Student: What surface does this minibinder cover on its target, a response regulator from Paracoccaceae?

Target: MNNILQDARVLLVEDEMLICLDIEFMLQELGCKVVGPAATVSKALALIEMEQIDLAVLDVNLGHEKSYPIVDRLTLLDIPLLLSTGYAEIDAPYDDCPRLQKPFSRTQLRDRLIRLRAVALDENGAKHDHQVSP

Starting binder: SSDLEKVYKILAEYYEIQKDMLEKGAKKDNPKLLSDLKILYGLAEHLVKKYERVPGFNKEFVKKIAKGAKDLLNQ

In silico complex, binder last:
Amino acid sequence: MNNILQDARVLLVEDEMLICLDIEFMLQELGCKVVGPAATVSKALALIEMEQIDLAVLDVNLGHEKSYPIVDRLTLLDIPLLLSTGYAEIDAPYDDCPRLQKPFSRTQLRDRLIRLRAVALDENGAKHDHQVSP
Amino acid sequence: SSDLEKVYKILAEYYEIQKDMLEKGAKKDNPKLLSDLKILYGLAEHLVKKYERVPGFNKEFVKKIAKGAKDLLNQ
């Protein structure tokens, strides 16, 4: 049966190495290709400019900075995203973003990413204009 | 693979950080400490199950990390 997440390119933005490792393994088990991981806003934005990205998983807090500029860029590009949250509040207007509180299970991550991917694919299904330059 | 060596290093470093914090009087009701221990334990357990029969996987090391994290959670 088709795995909607198979070969999906998922940007991972996380600055804590243990959490990053955990999510990386979950994504790999789901058949995803991890873009990054990136630990800073500037690296994440550079990857967004250079790579094809189908989905993103972002921590809200990246050391001394918030990931909100990454959210803004992904939203502009219509790339679905999931906020991976700890114990910090999410500021408006970002508090309406899909989110999953850490620690989460592989099943929780899978189910949320499947829903995001399915919605994105439905919206693009009739008008797919993606072009990849080698 | 070099990916496995990075995995072992991360597991060991985080285990030692949590152990050291608790030995120096950190409280287990600290949400960050508790969350990190749960992640460490769950990840270590998962790796043992997934890579049990992969040549070169250091199962004994990762099982010790899982047991250590569990013990810290239960003390």

Tutor: Mainly one helix, where target M17, L18, L21 and F25 form a hydrophobic strip bordered by acidic E16, D22, E24 and E29. The binder's first two helices lie across it. All structures and binding effects here come from computation, not experiment.

Student: With the starting binder as the template, the best design so far, what does V7→F/L43→H do?

Tutor: Predicted binding is greatly reduced. Binder V7 rests against target L21 and F25, and binder L43 against L21 and D22. The mutant cannot be placed reliably; two rings may crowd this patch.

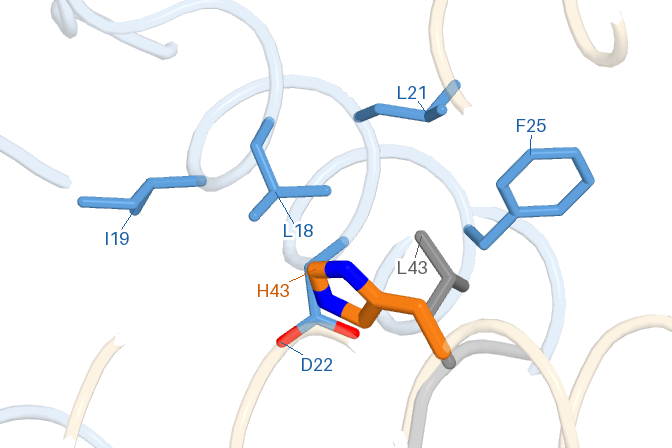
L43→H overlaid on the template's pose near target L21, D22 and F25, with the old side chain gray, the new orange and target residues blue. These views use one predicted model apiece and draw its polar contacts as dashes; the text goes by what most predictions agree on, which may be fewer bonds.

Student: And K32→E/L43→M?

Tutor: Predicted affinity decreases sharply, and the binding position is uncertain. Binder K32 forms a salt bridge with target E16, which glutamate would probably repel, though methionine at 43 may contribute too.

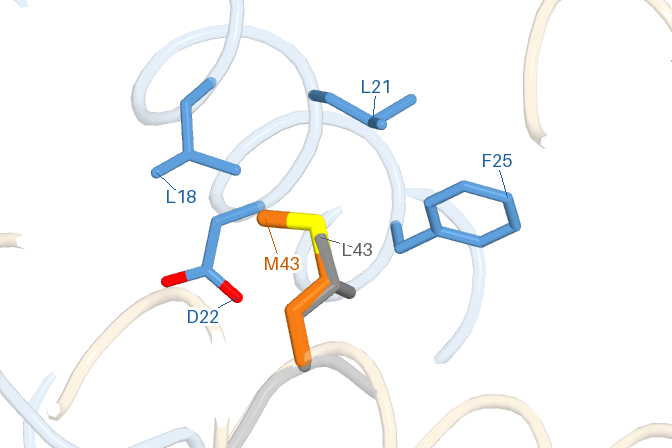
L43→M overlaid on the template's pose near target L21 and D22.

Student: What about L11→V/L43→F?

Tutor: The pair is predicted to be very damaging, with no dependable pose. Binder L11 only grazes target L18, so I suspect the ring at the more central 43, without excluding either replacement.

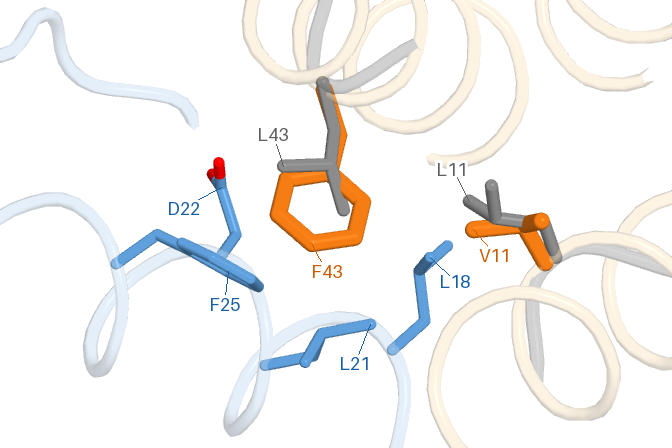
L11→V/L43→F overlaid on the template's pose near target L18, L21 and F25.

Student: How does K9→E/G68→A fare?

Tutor: Predicted binding is reduced, and the placement is doubtful. Neither binder residue steadily touches the target in the template, so contacts don't explain this.

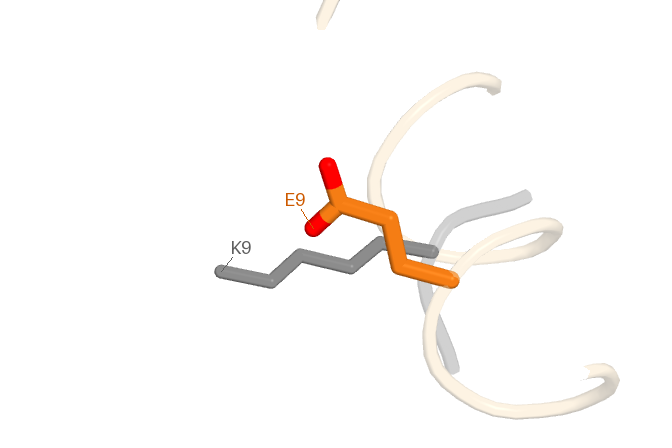
K9→E, with no target residue close enough to draw.

Student: What happens with K6→R/V7→A?

Tutor: Predicted affinity increases, and this becomes the template. Binder K6 has no steady partner, whereas R6 forms a salt bridge with target E24. A7 keeps target L21 but loses F25. Arginine's reach plausibly helps, although the two effects can't be separated.

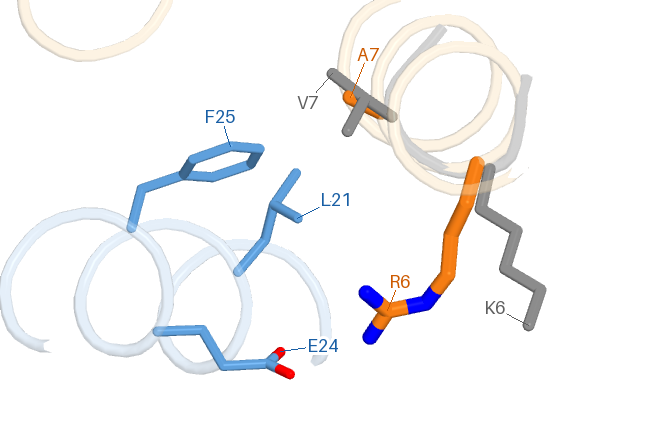
K6→R/V7→A beside target L21, E24 and F25.

Student: And P31→A/I39→R?

Tutor: That is predicted to diminish binding greatly. Binder P31 touches target Y87, while I39 nestles against L18, D22 and P103. No trustworthy pose emerges; arginine may suit that partly hydrophobic spot poorly.

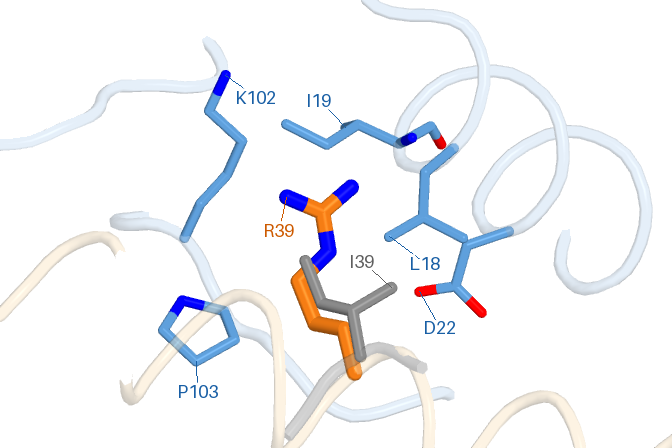
I39→R overlaid on the template's pose near target L18, D22 and P103.

Student: What about P31→M/I39→M?

Tutor: Predicted binding is much reduced, again without a reliable pose. Methionine is uncharged, so charge can't explain both mutants. Isoleucine's branched shape or proline's rigidity may matter.

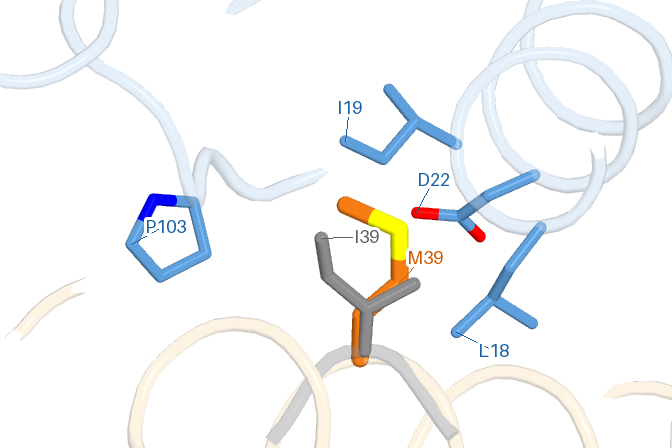
I39→M overlaid on the template's pose near target L18, D22 and P103.

Student: What does S2→M/H46→R do?

Tutor: It is predicted to boost binding greatly, giving a new template. Binder S2 has no steady contact, but M2 lies against target L21, E24, F25 and Q28. Binder H46 touches target E29 and hydrogen-bonds to R106; R46 instead forms salt bridges with D22 and E29 and leans on F25. Both added burial and complementary charge could help. Binder K50 also gains F25, while contacts with target Y87 and P103 disappear.

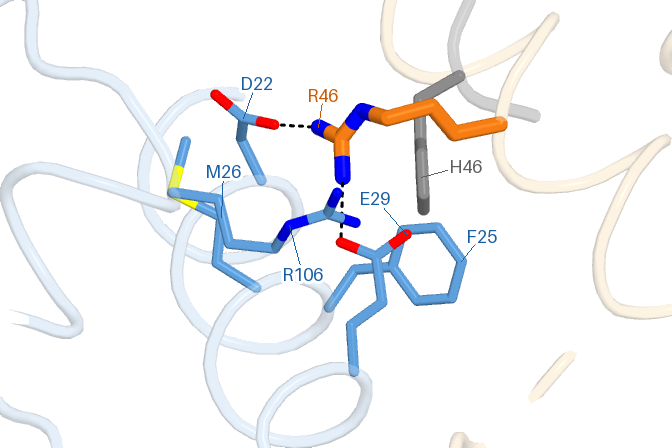
H46→R beside target D22, F25 and E29.

Student: And L43→I/R46→W?

Tutor: Predicted affinity decreases. Binder L43 now touches target L21, D22 and F25; isoleucine keeps these and adds L18. W46 contacts F25 and hydrogen-bonds to E29 but cannot form salt bridges, a likely cost. Binder K50 and Y51 also lose F25.

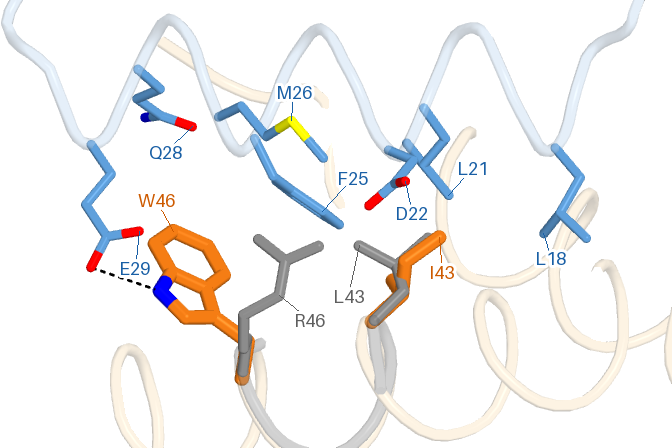
L43→I/R46→W beside target D22, F25 and E29.

Student: How about R46→V/L47→M?

Tutor: This is predicted to be damaging. Both binder positions still touch target F25, but the salt bridges from 46 vanish, and binder M2 loses target Q28. Hydrophobic contact apparently can't substitute for the charge.

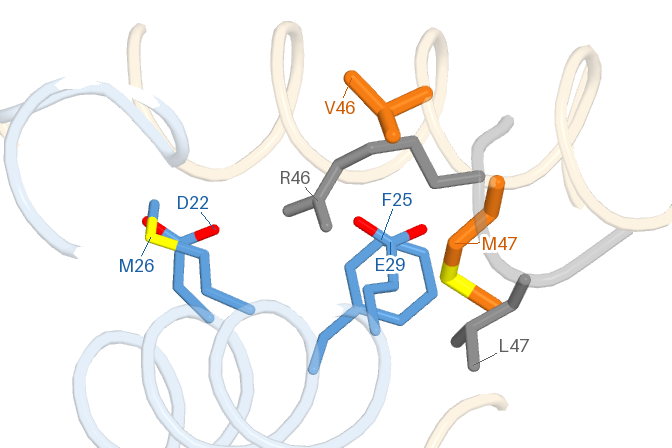
R46→V/L47→M beside target D22, F25 and E29.

Student: What comes of Y14→W/I39→T?

Tutor: Predicted binding is greatly reduced. Binder Y14 rests on target M17 and L18 and hydrogen-bonds to the M17 backbone; tryptophan keeps only L18. T39 retains L18 and D22 but offers less hydrophobic surface, and binder M2 loses target E24. Either replacement could be responsible.

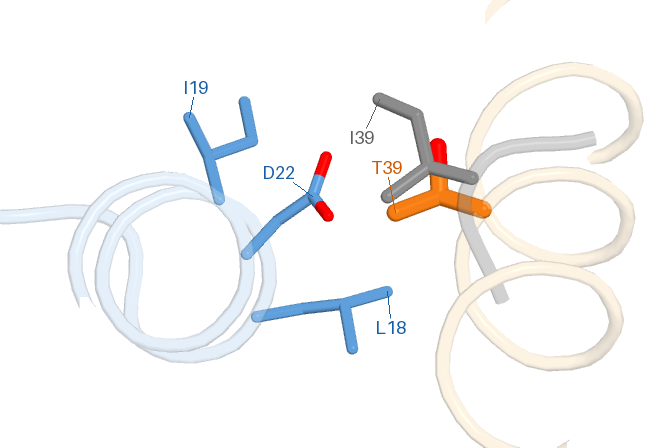
I39→T beside target L18, I19 and D22.

Student: And I10→L/L40→Y?

Tutor: Predicted affinity decreases steeply, leaving the pose unresolved. Binder I10 fits against target M17, L18 and L21, and binder L40 against L18. Altered branching or a bulky ring might spoil that fit.

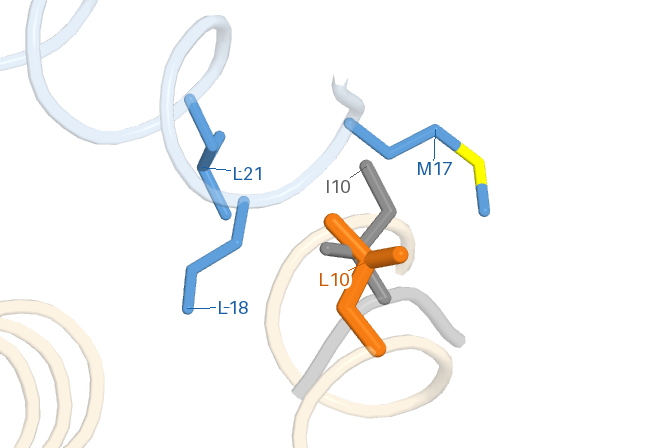
I10→L beside target M17, L18 and L21.

Student: What about Y14→F/L43→A?

Tutor: They are predicted to be highly damaging, and the placement is unreliable. Phenylalanine lacks the hydroxyl that can bond to the target M17 backbone, while alanine probably leaves a gap over target L21 and F25.

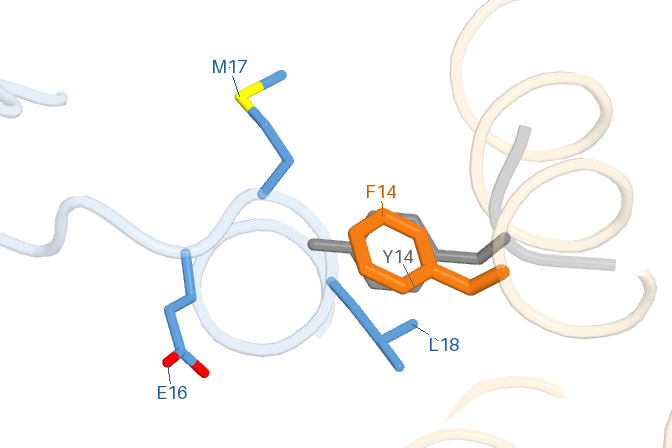
Y14→F beside target E16, M17 and L18.

Student: How does D36→N/K50→A do?

Tutor: Predicted binding is improved, and the template takes both replacements. Binder 36 still touches target L18, binder 50 still touches F25, and binder M2 loses E24, so contacts explain little. Removing a negative charge near this acidic surface may help, since D36 sits close to target E16 in the starting design.

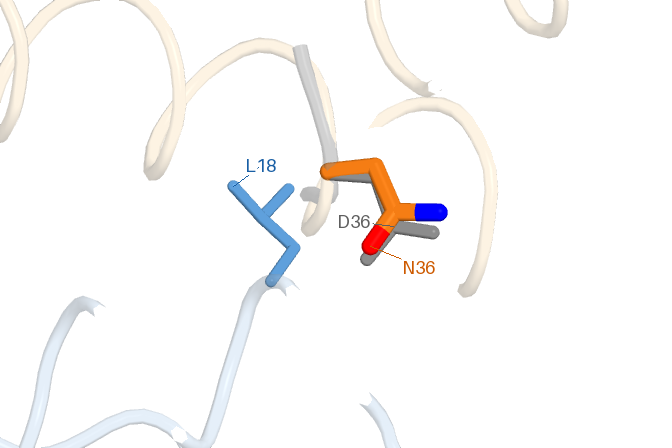
D36→N beside target L18.

Student: And I10→V/Y41→E?

Tutor: Predicted binding is essentially unchanged, so the template stays. Binder V10 keeps target M17, L18 and L21, and position 41 has no steady contact either way. Binder R46 comes near the like-charged target R106. Valine's branching resembles isoleucine's, perhaps preserving the fit.

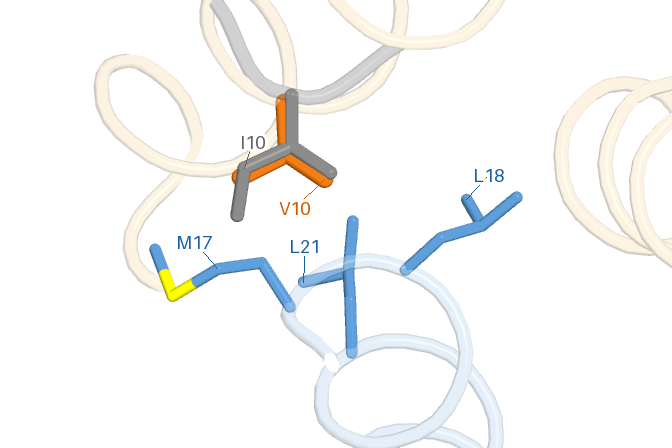
I10→V beside target M17, L18 and L21.

Student: What does S1→D/R46→M do?

Tutor: It is predicted to diminish binding. Binder position 1 only brushes target Q28, before and after. M46 keeps F25 but gives up the salt bridges to D22 and E29. Binder M2 gains target E24 and a backbone hydrogen bond to Q28, and binder L11 reaches target L21, apparently without compensating.

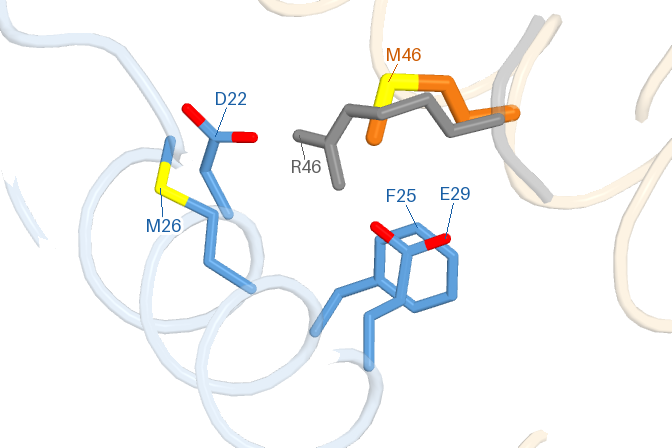
R46→M beside target D22, F25 and E29.

Student: What about K32→L/L40→K?

Tutor: Predicted affinity decreases greatly, with no credible pose. Leucine cannot keep the salt bridge to target E16, and lysine would put a charge against hydrophobic target L18. Both are plausible costs.

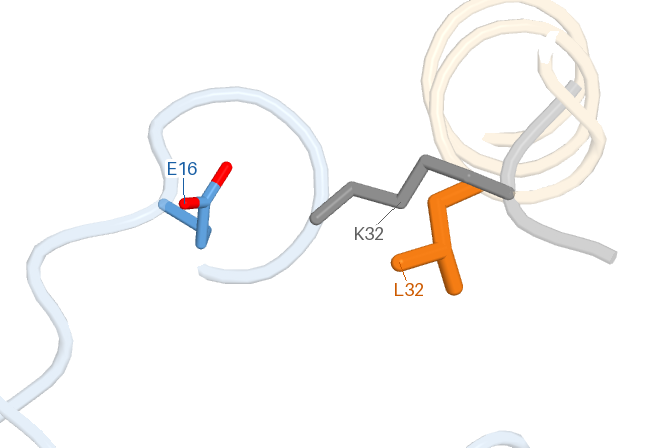
K32→L beside target E16.

Student: And L43→I/R46→S?

Tutor: Predicted binding is much reduced. Binder I43 gains target L18 but loses F25, while S46 touches only F25, without salt bridges. This fares worse than the same isoleucine paired with W46, suggesting that bulk or hydrogen bonding at 46 partly offsets the missing charge.

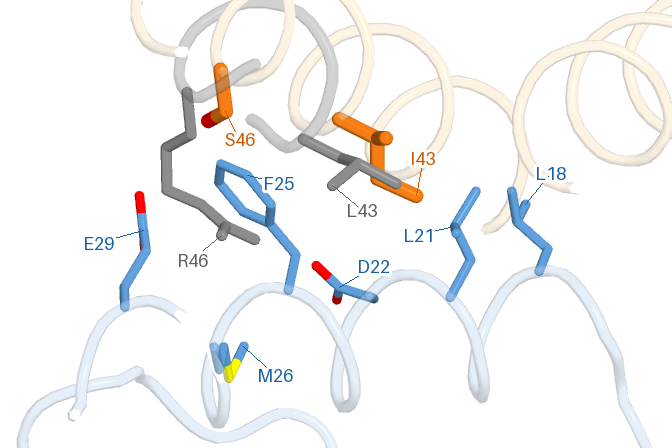
L43→I/R46→S beside target L18, D22, F25 and E29.

Student: Which design is best overall?

Tutor: The one carrying S2→M/K6→R/V7→A/D36→N/H46→R/K50→A. Its predicted binding is greatly improved over the start, and its modelled interface is confident.

Final binder: SMDLERAYKILAEYYEIQKDMLEKGAKKDNPKLLSNLKILYGLAERLVKAYERVPGFNKEFVKKIAKGAKDLLNQ

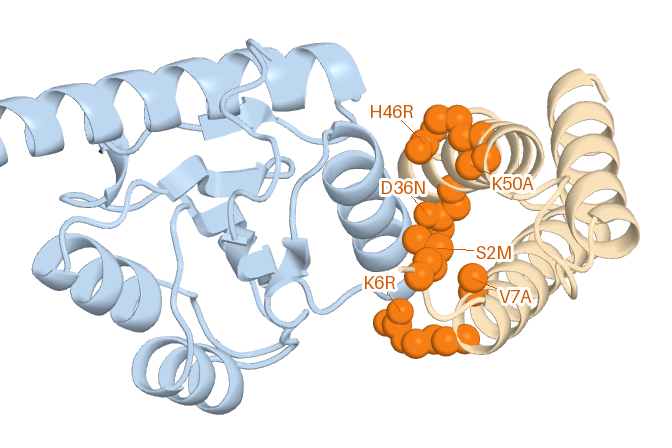
The final complex, target pale blue and binder pale orange, with side chains that differ from the start as orange spheres.

Student: So what does this target want from a binder?

Tutor: The predictions favor closely fitting hydrophobic side chains over its strip, with positive charges along the acidic border. Binder M2, A7, I10, I39, L40, L43, L47 and Y51 cover target M17, L18, L21 and F25, while Y14 adds a hydrogen bond to the M17 backbone. Binder R6 pairs with target E24, K32 with E16, and R46 with D22 and E29. Valine is tolerated at binder 10, and neutral residues seem suitable at 36 and 50.

They argue against removing the positive charge at binder 32 or 46, replacing Y14, or reshaping I39, L40 and L43, especially with rings or charges. Since the replacements come in pairs, each single preference remains an inference.